The target is a DUF1259 domain-containing protein from Planococcus, possibly one domain of the full protein. Its binding site is a set of strands and adjoining loops, and the binder is a 66-residue minibinder with three helices.

Target sequence: MENLEAALKSEVEKVGSLFHAETDYQSGKVIVKKNRTLEISMYSNCFTCTLDHDISFEDFSATGTAFNKAEIMLLPEEYPAFTYALSNHSIPFPPHFRQWLNVNPHLISICLETTESPEHFANRLSTALNVLEV

Starting binder sequence: SVRNRIKVALEMIIFLIDKNELADEDAEKLKKLVEKFKKSDSDDELEKLYEEVLKLYSEIEEALKN

Binder helix 1 lies across the target's hydrophobic M42, F47, L51, M73 and L107, with its front end near the acidic D52, D54 and E71. Helix 3 meets target Y43 and the stretch from N104 to H106.

All structures and effects on binding described here are computed predictions, not laboratory measurements. Each variant is made from, and compared with, the best design so far, called the reference.

If a variant with E to D at position 11 and E to H at position 61 were built, would it outbind the reference? Probably not; they are predicted to be even. On helix 1, the shorter D11 only grazes target F47, which E11 rests against. On helix 3, H61 keeps both the packing and the hydrogen bond with target Y43. Neither glutamate appears essential, and the starting design remains the reference.

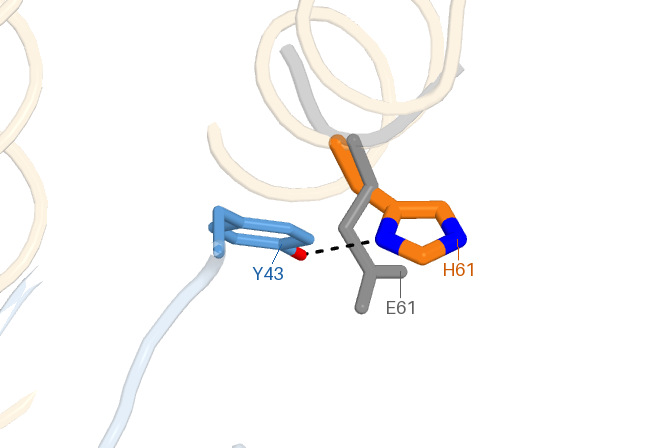
E to H at position 61 beside target Y43, with the old side chain gray, the new one orange and the target residue blue. Only one of the repeated predictions is pictured each time, with dashes for its possible hydrogen bonds; a bond that most other predictions lack is treated as absent in the text.

Should I prioritize S to V at position 1 with L to F at position 16? No; predicted binding falls sharply. At the binder's tip, S1 makes backbone hydrogen bonds to target D54 and E71, and its hydroxyl also bonds to D54. Valine has no hydroxyl and keeps only the backbone bond to D54, while leaning on E71. On helix 1, F16 meets target M42 and Y43 as leucine does, but binder K19 loses target N45. Lost hydrogen bonds or the bulkier ring could be responsible.

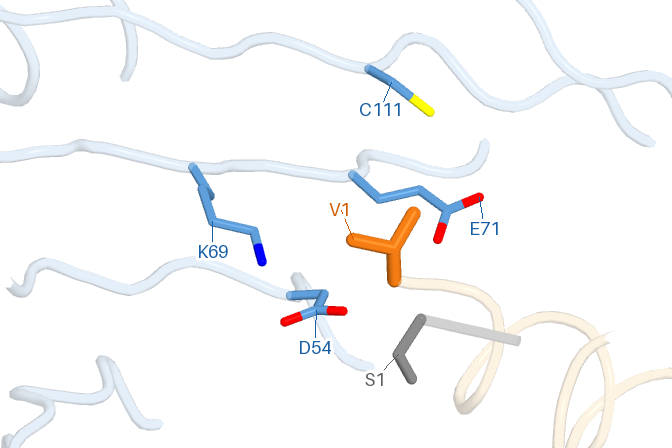
S to V at position 1, with target D54, K69, E71 and C111.

What is the expected effect of V to I at position 2, Y to F at position 50 and K to A at position 65? They are expected to enhance binding. On helix 3, position 50 loses its hydroxyl and trades a hydrogen bond to target N104 for packing. Binder R5 now hydrogen-bonds to N104, so removing the hydroxyl may free that partner, although binder V8 loses target M73. I2, on helix 1, just brushes target E71, and position 65 has no lasting contact. No mutation can be credited alone, and all three enter the new reference.

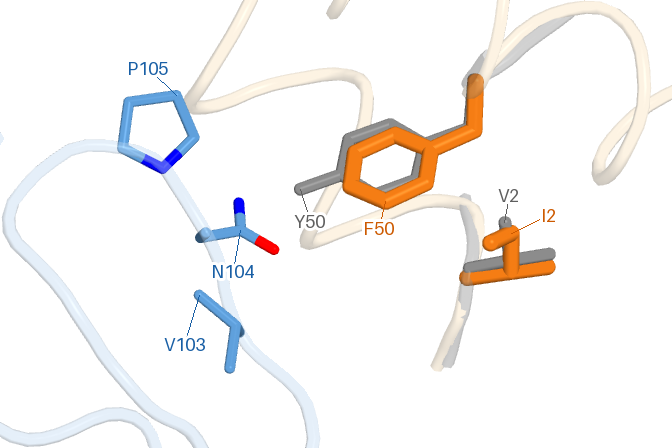
Y to F at position 50 and V to I at position 2, with target V103, N104 and P105.

Can you tell me if N to Q at position 4 with E to D at position 61 compromises binding? It doesn't; it is predicted to strengthen it. In the reference, binder N4 hydrogen-bonds to target D54. The longer Q4 bonds to the backbone of target D52 and lies against L51, D52 and M73. Binder E61 by now only skims target Y43, whereas D61 hydrogen-bonds to it through both backbone and side chain. Binder V8 also gains target C49, M73 and L107. Both new lengths may fit better, and the pair is carried forward.

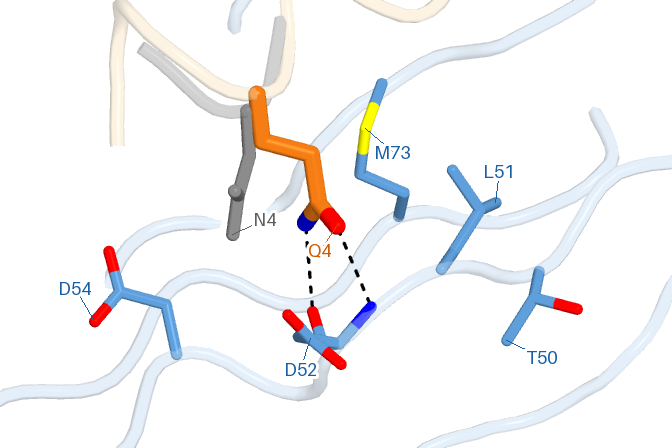
N to Q at position 4, with target T50, L51, D52, D54 and M73.

Does L to Q at position 54 with Y to D at position 57 bring stronger binding than the reference? No, modelled binding weakens. Both original helix 3 residues cover target P105, and Y57 also hydrogen-bonds to target H106. Q54 leaves the proline and hardly reaches target V103, while D57 keeps P105 but loses the bond. Binder D61 picks up H106 but gives up its backbone bond to Y43. Polar replacements plausibly make a poorer cover for the nonpolar proline ring.

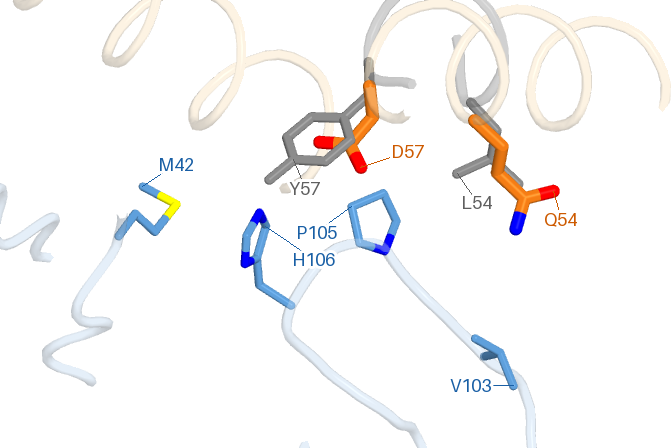
Y to D at position 57 and L to Q at position 54, with target M42, V103, P105 and H106.

Would a variant with Q to R at position 4, V to M at position 8 and A to E at position 9 beat the reference? Probably not; it is predicted to fall far short. Along helix 1, R4 gains a salt bridge to target E71 but leaves L51, and M8 loses target M73. E9 presses a charge against target P105, which alanine only brushes. Binder S1, R5 and E11 lose contacts too, suggesting that the larger side chains together unseat the helix.

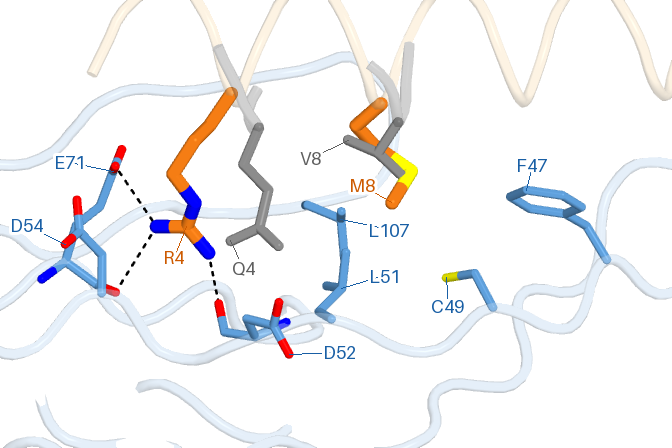
V to M at position 8 and Q to R at position 4, with target F47, C49, L51, D52, D54, E71 and L107.

Should I give priority to K to R at position 7, K to Q at position 36 and K to A at position 55? There is no particular reason to; predicted binding is about the same. On helix 1, R7 adds a hydrogen bond to the backbone of target T50, where lysine has no steady partner. Positions 36 and 55, on helices 2 and 3, stay off the target. The reference stands.

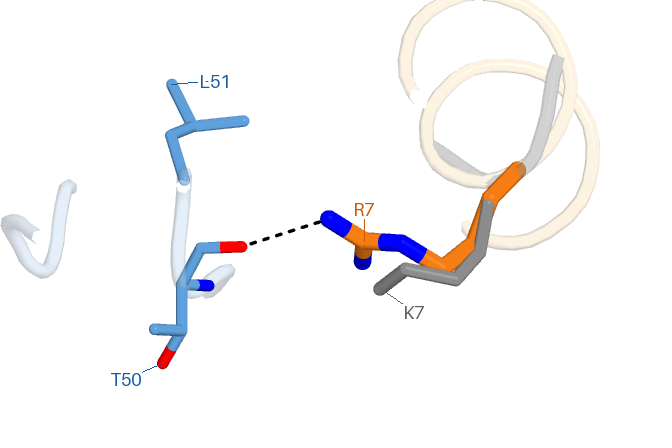
K to R at position 7, with target T50 and L51.

In short, what should I expect from K to R at position 7 with E to R at position 47? Essentially no effect on binding is expected. R7 again reaches the backbone of target T50. Position 47, on helix 3, holds no target contact with either charge, which may be why the reversal is tolerated.

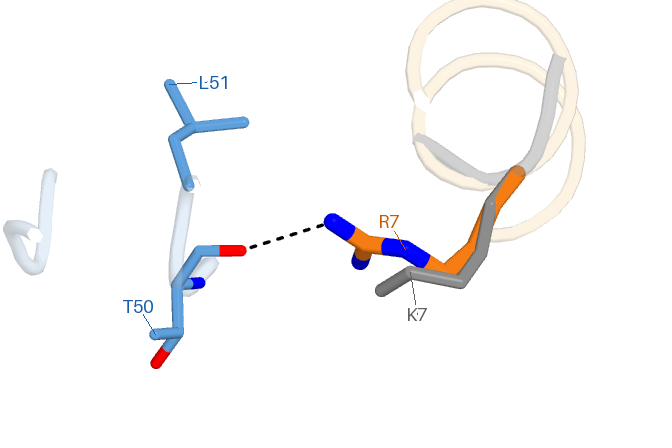
K to R at position 7, near target T50 and L51.

Does L to I at position 54 with S to N at position 58 compromise binding? No, predicted binding is intact, though not improved. Isoleucine sits against target P105 as leucine does, consistent with a preference for nonpolar bulk there. Position 58, a turn further along helix 3, stays unengaged. Binder R5 adds a hydrogen bond to the backbone of target V103 without evident benefit.

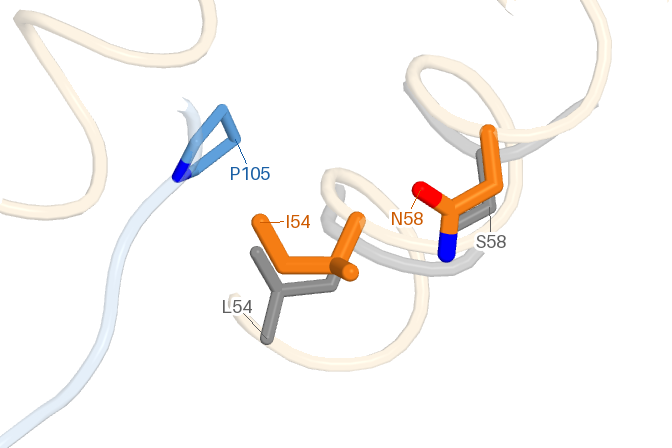
L to I at position 54 and S to N at position 58, with target P105.

Do E to S at position 28, V to I at position 34 and L to I at position 54 produce stronger binding? No; computed binding roughly matches the reference. The first two lie on helix 2 and have no stable target contact before or after. I54 preserves the packing against target P105, so the interface chemistry changes little.

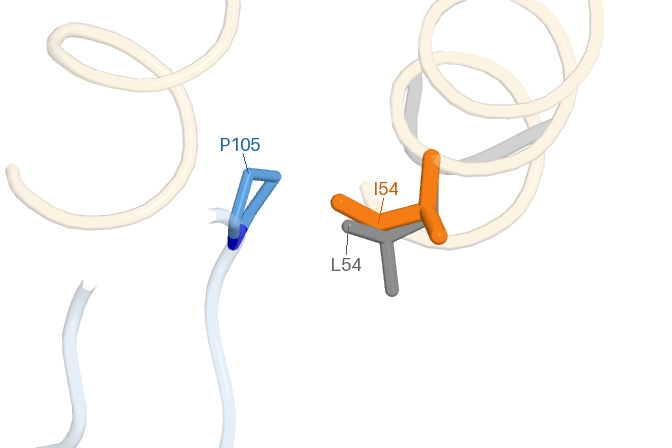
L to I at position 54, beside target P105.

Assuming K to R at position 7 and L to A at position 30 were built in, would the variant beat the reference? Probably not; the prediction puts them level. R7 bonds to the backbone of target T50, while binder R5 loses its side-chain hydrogen bond to target N104. Position 30, on helix 2, shrinks but has no target contact to lose.

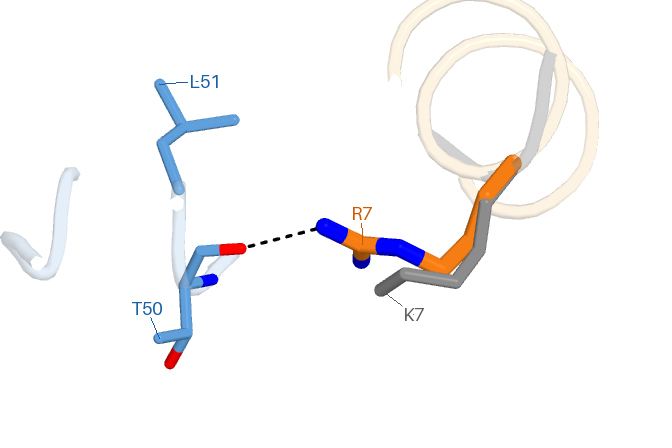
K to R at position 7, alongside target T50 and L51.

Should I favor E to G at position 21, K to Q at position 36 and F to Y at position 37 when choosing what to make? Not especially; expected binding is about unchanged. Position 21 is in a loop and the others are on helix 2. None engages the target in either form, which probably explains the tolerance.

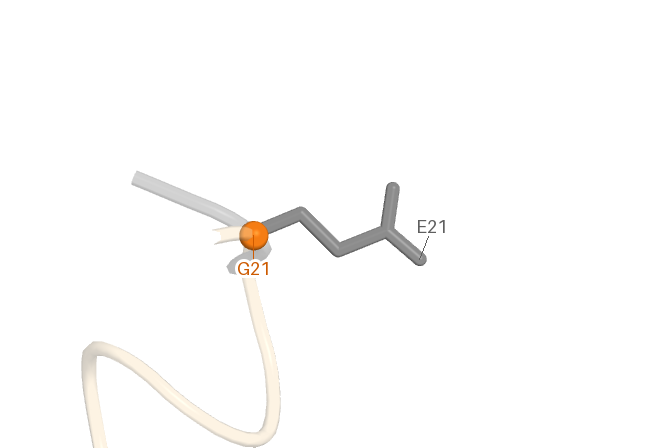
E to G at position 21, with no target residue close enough to draw.

Briefly, what is the predicted effect of K to R at position 7 with K to E at position 32? Little or none. The charge reversal on helix 2 lies outside the interface. R7 gains its bond to target T50, and binder R5 drops its side-chain bond to target N104. These might offset each other, but R7 also brings no gain in variants where R5 keeps that bond.

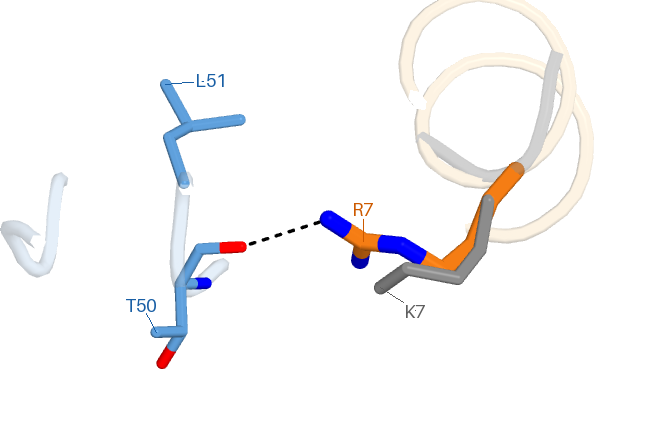
K to R at position 7, shown with target T50 and L51.

Can you tell me whether A to F at position 9 with D to M at position 61 compromises binding? Yes, predicted binding is severely compromised. M61 cannot replace aspartate's hydrogen bonds to target Y43 and finds no steady contact. F9 presses on target N104 and P105, which alanine scarcely meets, while binder R5 loses its packing and backbone bond with N104, and binder V8 loses target M73. Crowding by the ring, the lost hold on Y43, or both may be the cause.

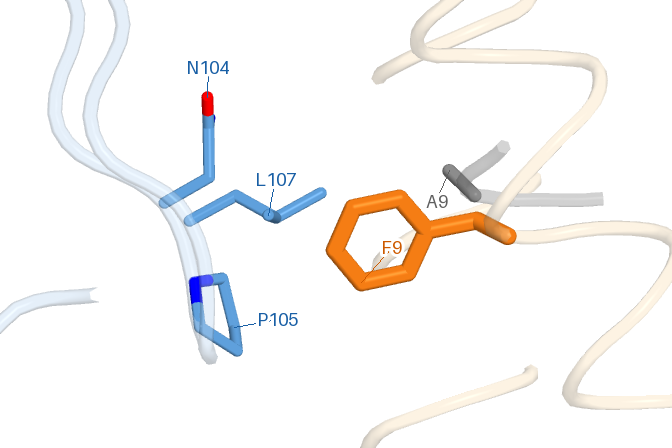
A to F at position 9, with target N104, P105 and L107.

Does combining E to G at position 21, L to I at position 54 and S to N at position 58 strengthen binding? No; modelled binding is on a par with the reference. I54 maintains contact with target P105, and G21 and N58 remain clear of the target. Mutations tolerated in separate variants are here tolerated together, and none is adopted.

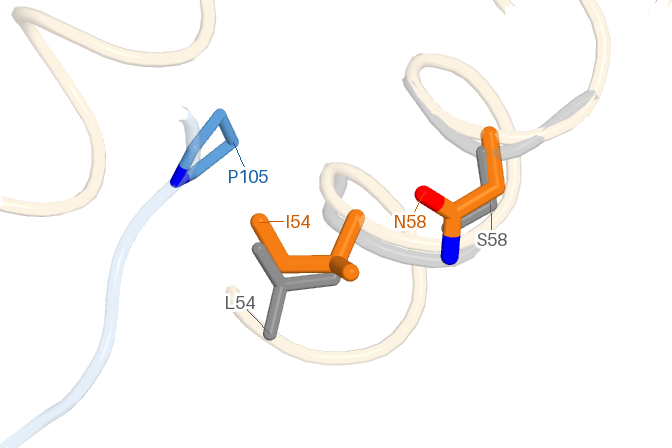
L to I at position 54 and S to N at position 58, shown with target P105.

If F to L at position 50 and Y to H at position 57 were introduced, would the variant outdo the reference? Probably not; it is predicted to bind much more weakly. L50 no longer reaches target N104, which the phenyl ring rests against. H57 keeps target P105 but lacks tyrosine's hydrogen bond to H106. Binder R5 and V8 also lose target M73 and C49, respectively. Helix 3 seems to need the reach of its larger aromatic rings, though their shares cannot be separated.

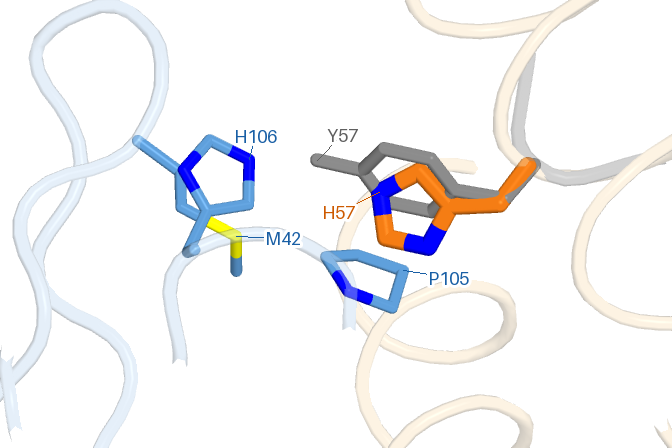
Y to H at position 57, with target M42, P105 and H106.

Should I prioritize K to S at position 7, V to L at position 8 and Y to M at position 57? No; predicted binding falls. S7, like lysine, has no steady partner. L8 loses target L107, and M57 keeps target P105 but forfeits the bond to H106, which binder D61 takes up. Binder R5 and F50 also lose contacts with target N104. Hydrophobic character alone seems insufficient, with shape at position 8 or the hydroxyl at 57 likely to matter.

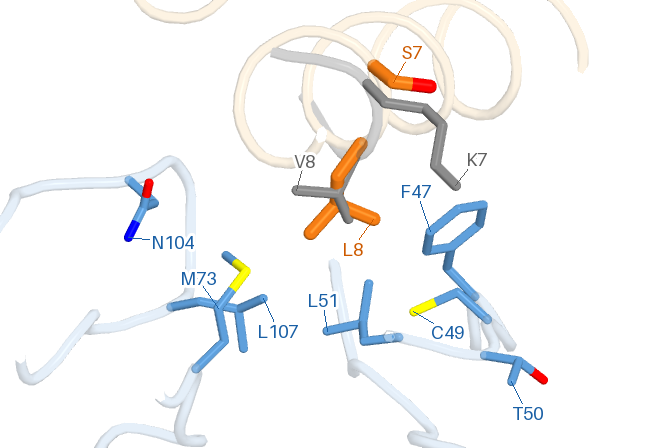
V to L at position 8 and K to S at position 7, with target F47, C49, T50, L51, M73, N104 and L107.

The best design overall carries I2, Q4, F50, D61 and A65. It is predicted to bind better than the starting design, and its interface is modelled with confidence.

Final binder sequence: SIRQRIKVALEMIIFLIDKNELADEDAEKLKKLVEKFKKSDSDDELEKLFEEVLKLYSEIDEALAN

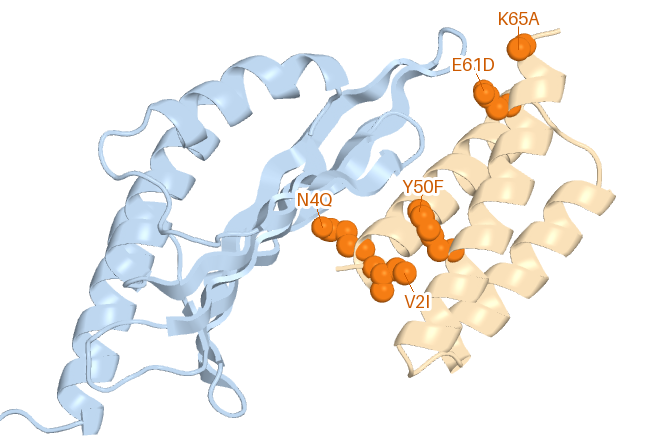
The whole final complex, with the target pale blue, the binder pale orange and side chains that differ from the start as orange spheres.

Against this target, the predictions favor a hydrophobic face on helix 1. Binder V8, M12, F15 and L16 together cover the target patch around M42, F47, L51, M73 and L107, although M12 and F15 are never varied. Polar residues hold the front end, with binder S1 bonding to target D54 and E71, Q4 to the backbone of D52, and R5 to E71 and N104.

On helix 3, they favor an aromatic F50 against target N104, leucine or isoleucine at position 54 against target P105, and a tyrosine at 57 that spans target P105 and H106. Position 61 is best served by a hydrogen-bonding partner for target Y43, such as aspartate.

The mutations to avoid, each seen only in combination, are valine at binder position 1, phenylalanine at 16, arginine at 4, larger side chains at 8 or 9, leucine at 50, glutamine at 54, replacements for Y57, and methionine at 61. The helix 2 mutations and the extra hydrogen bond from R7 leave predicted binding about level, so the priority is to preserve the close fit of helices 1 and 3.